# Design review: an antibody Fv against a HicA family toxin

The target is a HicA family toxin from a type II toxin-antitoxin system. Its site spans a strand, the neighbouring loops and a helical face with both hydrophobic and charged side chains.

Target sequence: MRLTPVSRSDLIERLRVLGWQGPFPGRKHQHMAKGNIQLTIPNPHGGREIGVNLLQIILKEAGISRDEWLSRR

Starting Fv: VH: EVQLVQSGAEVKKPGASVKVSCKASGYTFTSYTIHWVRQAPGQGLEWIGGILIEYEAMVYRRKFQGRVTMTADTSTSTVYMELSSLRSEDTAVYYCARRADNGGLDVWGQGTLVTVSS VL: DVQVTQSPSSLSASVGDRVTITCRSSQSLLNSDGKNLLSWYLHKPGKAPQLLIYEASSRASGVPDRFSGSGSGTDFTLTISSLQPEDFATYYCMQYWGSPQTFGQGTKVEIK

Modelled complex:
Amino acid sequence: MRLTPVSRSDLIERLRVLGWQGPFPGRKHQHMAKGNIQLTIPNPHGGREIGVNLLQIILKEAGISRDEWLSRR
Amino acid sequence: EVQLVQSGAEVKKPGASVKVSCKASGYTFTSYTIHWVRQAPGQGLEWIGGILIEYEAMVYRRKFQGRVTMTADTSTSTVYMELSSLRSEDTAVYYCARRADNGGLDVWGQGTLVTVSS
Amino acid sequence: DVQVTQSPSSLSASVGDRVTITCRSSQSLLNSDGKNLLSWYLHKPGKAPQLLIYEASSRASGVPDRFSGSGSGTDFTLTISSLQPEDFATYYCMQYWGSPQTFGQGTKVEIK
Repeated sequence: MRLTPVSRSDLIERLRVLGWQGPFPGRKHQHMAKGNIQLTIPNPHGGREIGVNLLQIILKEAGISRDEWLSRR
Repeated sequence: EVQLVQSGAEVKKPGASVKVSCKASGYTFTSYTIHWVRQAPGQGLEWIGGILIEYEAMVYRRKFQGRVTMTADTSTSTVYMELSSLRSEDTAVYYCARRADNGGLDVWGQGTLVTVSS
Repeated sequence: DVQVTQSPSSLSASVGDRVTITCRSSQSLLNSDGKNLLSWYLHKPGKAPQLLIYEASSRASGVPDRFSGSGSGTDFTLTISSLQPEDFATYYCMQYWGSPQTFGQGTKVEIK
């Protein structure tokens, strides 16, 4: 299965399904947290979706596998 | 040649802040994440967090919540890490490092000693 | 957090010796692409760390072939086939399968 672009709101919703808490207010960006890690949520200019390349990096650095992300809820 | 060059050593008092710079050259700055790793005296390496430069997205250890900020200036190809509310246990050498596509931290800055003492 | 633990914490060896350092992970580091997300670093006093091995067994650019990595899942090994004078250093493994990324506690290699 392949990653697809997601909206900012869909990223937040799917992170919540995966057990992330938030979003919480931050100085420039909101952030979400799970366990011992925090992630700032990107806010793409013009309301654009978060593209696959950015999403892959976010998931990798947040420790979320592709299978985890793509699993149905 | 790919290089990361960091700002010089800092001496700070408890409660102050420090901002360490990391200037990149020799590659497309926005195509790679930059990570910060520190080493306290007599200790091993500790990953602090990383920044996706294009959107300033951060992933970082929760123990630094409220105290760490990473920013980037694409016009100067420079990443900054700011650590606030310094404590003596924050005394360490701070490194910036680039994550290669293979996942390794393949290029490192020379390190910045931050000393926190009263 | 995913933890990695190195063994031994230190060792002494002579030039020409074969040196083996182990790294054990609290869980498998194998990803869905069949890659083990573990790297090895060399760190000398006063110098920046240097990447030696990525994906458990792949040598980074410019790293001499006396350095090799092996293992899969939870058990990994860095081998220096013939120790050179410039190889005295502290060696670290790092897992990047999970977040936070974590280093082993280090192995100091001293030349007799």

All structures and binding outcomes here are computed predictions, not laboratory measurements. Binder residues carry H: (heavy chain) or L: (light chain), target residues have no prefix, and numbering is sequential along each chain.

In the starting design, the first lead, H:Met58 and H:Tyr60 pair backbone to backbone with Thr40 and Gln38 on the strand. H:Leu52 and H:Tyr55 meet the helical face, while H:His35, H:Arg99, L:Ser99 and L:Gln101 make polar contacts with Glu61.

## L:Ser99Met + L:Pro100Asn

Predicted binding for this CDR-L3 pair shows a loss relative to the current lead. L:Ser99 rests against Ile37 and Ala62 and hydrogen-bonds to the Glu61 backbone, while L:Pro100 meets Asn36. The edited design has no reliable placement, so its contacts are unknown. Methionine may crowd the site, or losing proline may loosen the loop.

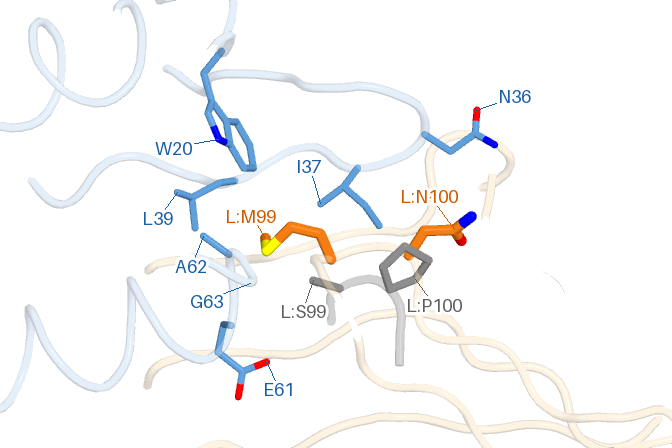
L:Ser99Met + L:Pro100Asn, with old side chains in gray, new ones in orange, and target residues including Asn36, Ile37, Glu61 and Ala62 in blue. Here and below, any dashes link polar atoms that lie close in one sampled model; the discussion ignores those that don't recur across predictions.

## H:Leu52Ile + L:Trp97Tyr

The model says this pair strengthens the interface, and it becomes the current lead. In CDR-H2, H:Leu52 contacts Ile57, whereas isoleucine also reaches Leu54 and Ile58. Either aromatic at L:97 only grazes Gly63. Branching nearer the backbone plausibly fits the hydrophobic helical face better, but neither edit is tested alone.

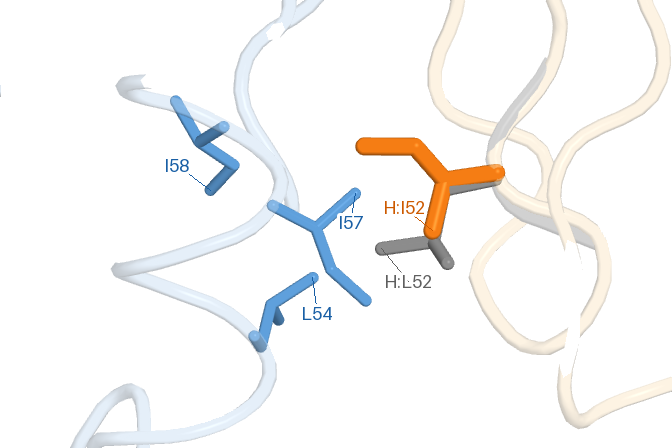
H:Leu52Ile beside target Leu54, Ile57 and Ile58.

## H:Ala57Ile

Computed binding strength for H:Ala57Ile is higher than for the current lead, and the edit is carried forward. Alanine at this CDR-H2 position scarcely reaches Thr40. Isoleucine settles against Thr40, Pro42, Leu54 and Ile58, although H:Met58 loses its packing against Thr40. The larger side chain probably fills hydrophobic space between strand and helix.

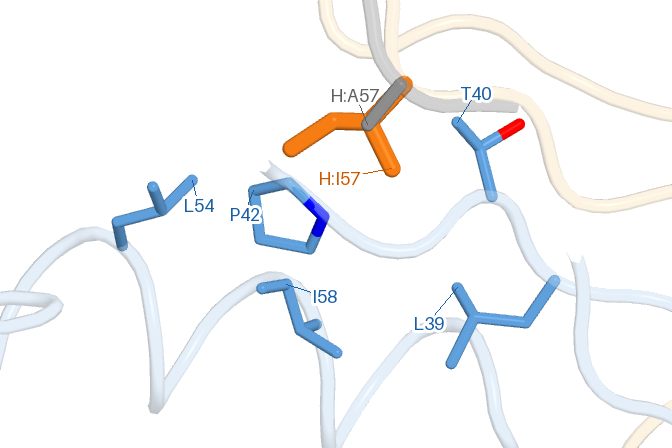
H:Ala57Ile among target Leu39, Thr40, Pro42, Leu54 and Ile58.

## H:Met58Pro

The H:Met58Pro design is predicted to associate far less readily than the current lead. This CDR-H2 position keeps backbone hydrogen bonding to Thr40 and adds packing there, but H:Tyr60 loses a hydrogen bond to Gln38. Proline restricts the backbone and lacks an amide hydrogen, so it may strain the strand pairing more than the contacts suggest.

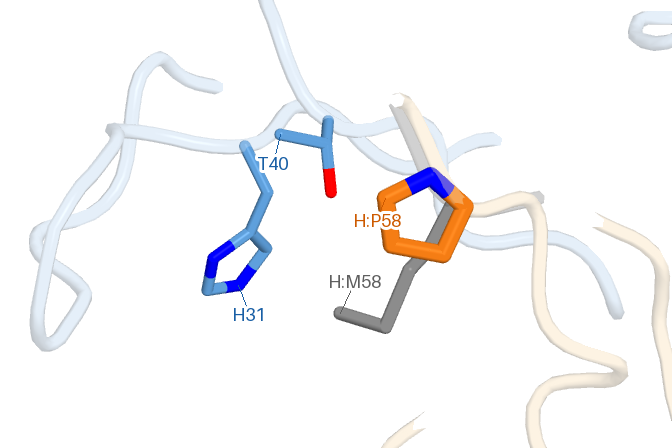
H:Met58Pro with target His31 and Thr40.

## H:Tyr55Trp + H:Ile57Trp

With both tryptophans in CDR-H2, modelled binding drops sharply. H:Trp55 extends from tyrosine's contact with Leu54 to Pro42, Pro44 and Ile50. H:Trp57 keeps Thr40, Pro42 and Ile58 but trades Leu54 for Leu39. Despite their wider reach, one or both rings may be too bulky to sit comfortably.

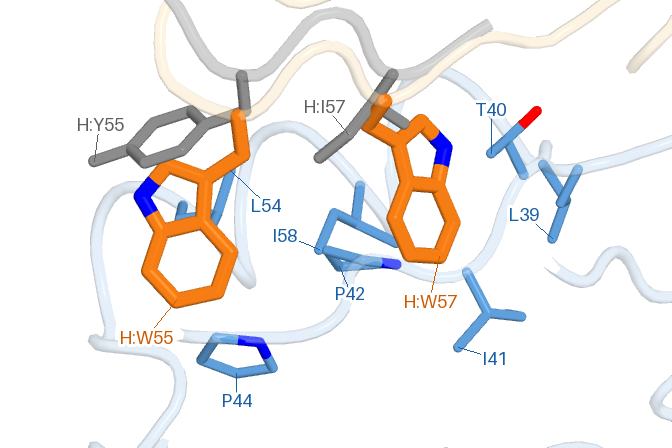
H:Tyr55Trp + H:Ile57Trp with target residues including Leu39, Pro42, Pro44, Leu54 and Ile58.

## H:Gly104Ala

Predicted binding under H:Gly104Ala is roughly preserved, and the current lead stands. Neither residue at this CDR-H3 position holds a steady contact with the target. Elsewhere, H:Met58 regains its packing against Thr40 and L:Gln101 loses its hydrogen bond to Glu61, with little net effect.

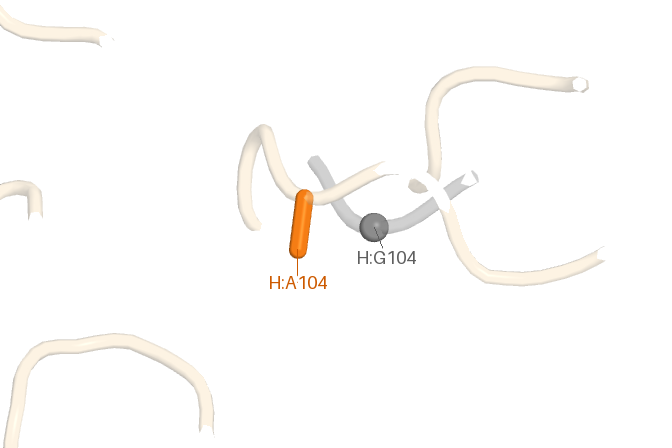
H:Gly104Ala, with no target residue near enough to draw.

## H:His35Lys + H:Glu56Asn

For this pair, the computed result is a large loss of binding relative to the current lead. In CDR-H1, lysine turns histidine's now marginal contact with Glu61 into a salt bridge. In CDR-H2, asparagine exchanges a salt bridge to Lys28 for a hydrogen bond to His29. H:Tyr60 and L:Gln101 also lose hydrogen bonds. The cost could come from the lost Lys28 pairing or from adding a cation where H:Arg99 already serves Glu61.

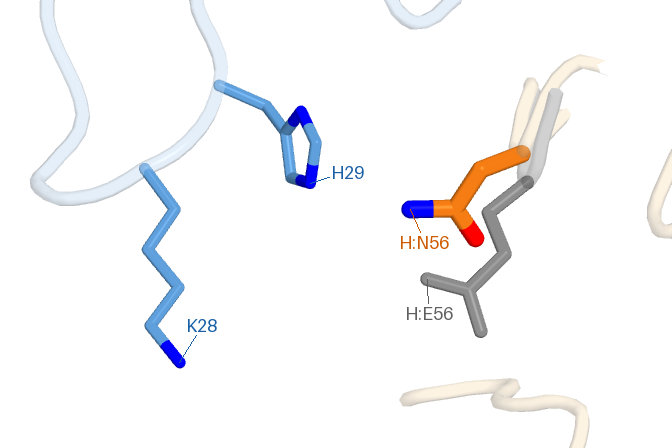
H:Glu56Asn with target Lys28 and His29.

## H:Arg99His

The model says H:Arg99His greatly weakens the interface. The CDR-H3 arginine forms a salt bridge with Glu61, which the shorter, mostly neutral histidine hardly reaches. H:Trp47 and H:Val59 also lose their packing against Ile37, suggesting that the charge pair helps seat the surrounding interface.

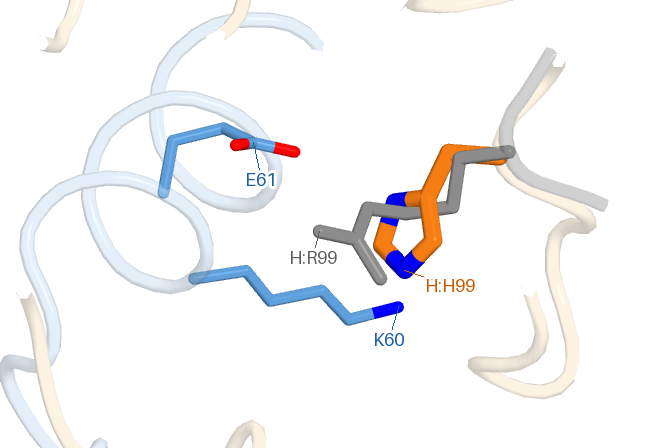
H:Arg99His with target Lys60 and Glu61.

## L:Ser99Ala

Predicted binding strength for L:Ser99Ala seems level with the current lead, so serine stays. Alanine keeps the CDR-L3 contacts with Ile37 and Ala62 but gives up the hydrogen bond to the Glu61 backbone. Small size appears to matter more than the hydroxyl, which also fits the earlier design containing methionine here.

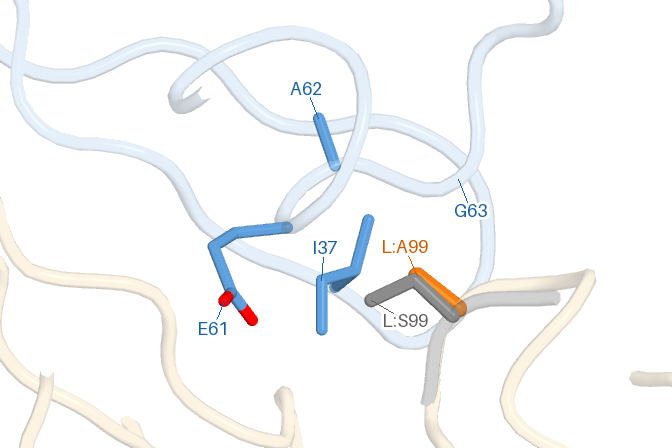
L:Ser99Ala beside target Ile37, Glu61, Ala62 and Gly63.

## H:His35Arg + L:Ser32Met

This design is expected to associate far less readily than the current lead. H:Arg35 forms a salt bridge with Glu61, and L:Met32 in CDR-L1 lies against Asp67, which serine only brushes. L:Gln101 loses its bond to Glu61. Another long cation may crowd H:Arg99, and methionine is an indifferent partner for aspartate, but the two effects cannot be separated.

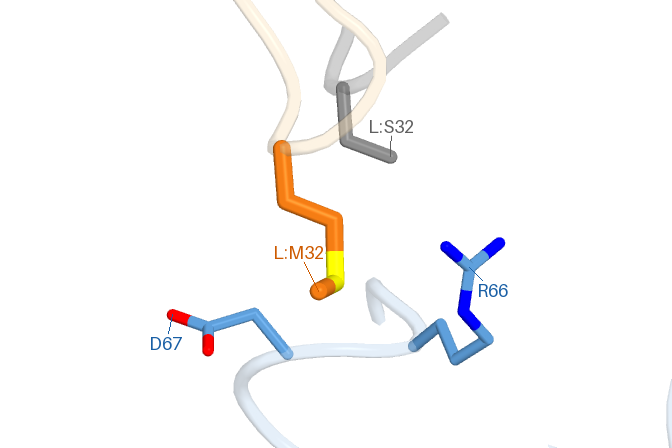
L:Ser32Met with target Arg66 and Asp67.

## L:Gln101Leu

With L:Gln101Leu, modelled binding rises, and this design becomes the current lead. The CDR-L3 glutamine hydrogen-bonds to Glu61, whereas leucine has no lasting target contact. Instead, H:Thr33 and H:Ile52 close against Glu61, while H:Arg99 comes near the like-charged Lys60. Leucine's own contacts do not explain the gain, which may be indirect, through better seating of the heavy chain.

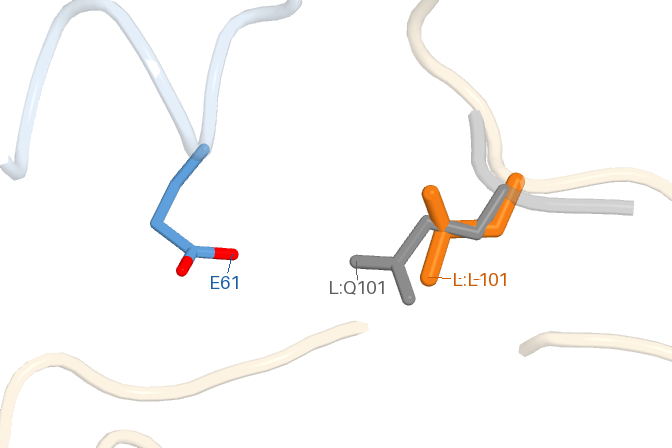
L:Gln101Leu with target Glu61.

## H:Val59Lys

Predicted binding under H:Val59Lys is severely impaired. The CDR-H2 valine sits against Ile37 and Glu61. Lysine keeps both contacts and adds a salt bridge to Glu61 and a hydrogen bond to its backbone, but packing is lost between H:Arg62 and Gln38 and between L:Ser99 and Ala62. Burying a charge beside Ile37 probably costs more than the new bonds return.

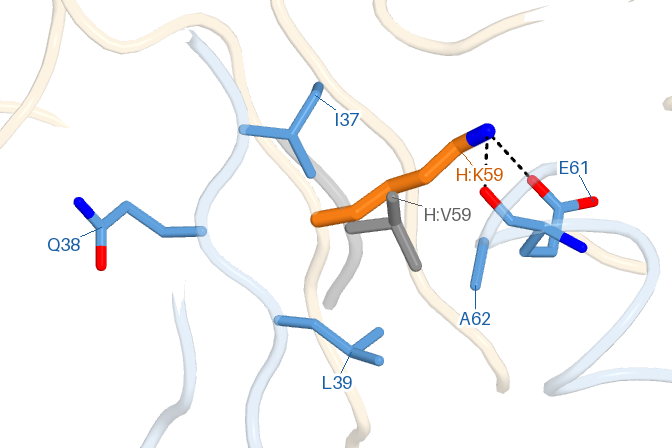
H:Val59Lys among target Ile37, Gln38, Leu39, Glu61 and Ala62.

## H:Glu56Arg

For H:Glu56Arg, computed binding shows a loss relative to the current lead. At this stage the CDR-H2 glutamate only skims Thr40, as does arginine, so the contacts do not explain the result. Charge reversal near Lys28, the glutamate's earlier partner, is a possible cause.

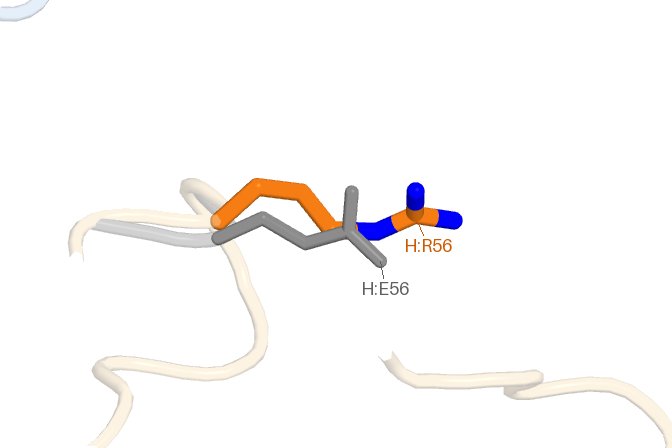
H:Glu56Arg, with no target residue close enough to show.

## H:Arg99Leu

The model says H:Arg99Leu weakens the interface drastically. Arginine lies against Lys60 and pairs with Glu61, while the leucine design yields no trustworthy bound arrangement. Together with the histidine result, this suggests that the salt bridge outweighs any repulsion from Lys60.

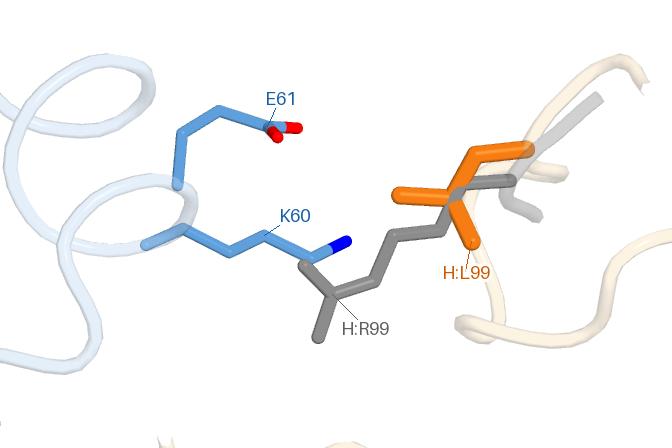
H:Arg99Leu with target Lys60 and Glu61.

## H:Val59Phe

Predicted binding strength for H:Val59Phe is lower than for the current lead. The ring keeps Ile37 and Glu61 and also reaches Leu39, Ile58 and Ala62, but L:Ser99 and L:Pro100 lose their hold on Ile37. As with lysine, a larger side chain seems to gain contacts at its neighbours' expense.

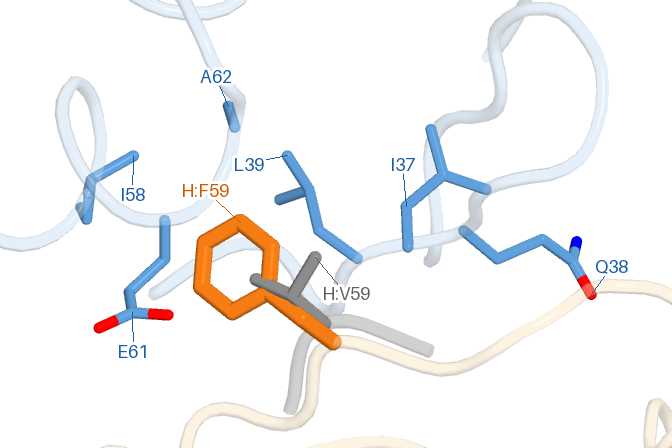
H:Val59Phe with target residues including Ile37, Leu39, Ile58, Glu61 and Ala62.

## H:His35Lys + L:Tyr97His

This design is modelled to associate less readily than the current lead. Lysine replaces the hydrogen bond from H:His35 to Glu61 with a salt bridge, while H:Thr33 loses its Glu61 contacts and H:Ile52 loses Ile58. L:His97, like tyrosine, only grazes Gly63. Every design with lysine or arginine at H:35 fares worse, which casts suspicion on that change, although it is never tested alone.

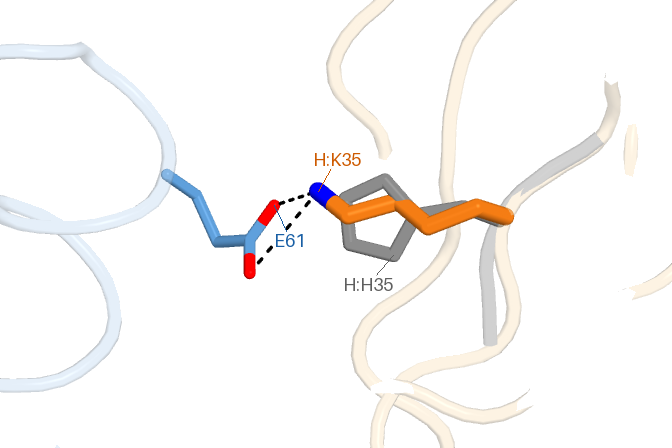
H:His35Lys with target Glu61.

## H:Leu52Ile + H:Ala57Ile + L:Trp97Tyr + L:Gln101Leu

The best design overall carries these four edits. It is predicted to bind far better than the start, with a confidently modelled interface.

Final Fv: VH: EVQLVQSGAEVKKPGASVKVSCKASGYTFTSYTIHWVRQAPGQGLEWIGGIIIEYEIMVYRRKFQGRVTMTADTSTSTVYMELSSLRSEDTAVYYCARRADNGGLDVWGQGTLVTVSS VL: DVQVTQSPSSLSASVGDRVTITCRSSQSLLNSDGKNLLSWYLHKPGKAPQLLIYEASSRASGVPDRFSGSGSGTDFTLTISSLQPEDFATYYCMQYYGSPLTFGQGTKVEIK

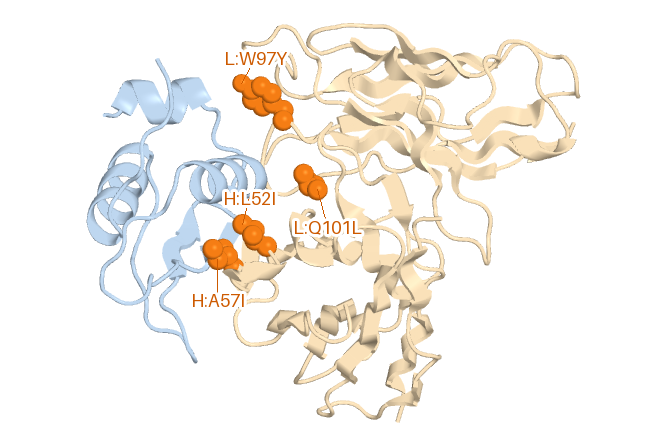
The whole final complex, with the target in pale blue, the binder in pale orange and side chains that differ from the start as orange spheres.

Along the target's strand, the predictions favor backbone pairing from H:Met58, H:Tyr60 and H:Arg62 to Thr40, Gln38 and the adjoining Asn36. They favor medium, branched hydrophobic side chains at H:52 and H:57 against the helical face of Leu54, Ile57 and Ile58. Around Ile37 they prefer compact residues: valine at H:59 and serine or alanine at L:99. Glu61 appears best served by a salt bridge from H:Arg99, supported by hydrogen bonds from H:Thr33 and H:His35, with leucine rather than glutamine at L:101.

The predictions argue against replacing H:Arg99, placing proline at H:58, enlarging H:59 or reversing the charge at H:56. On the evidence of paired edits, they also disfavor tryptophans at H:55 and H:57 together, and lysine or arginine at H:35. On this target, an added contact or salt bridge tends not to pay when it displaces the contacts around it.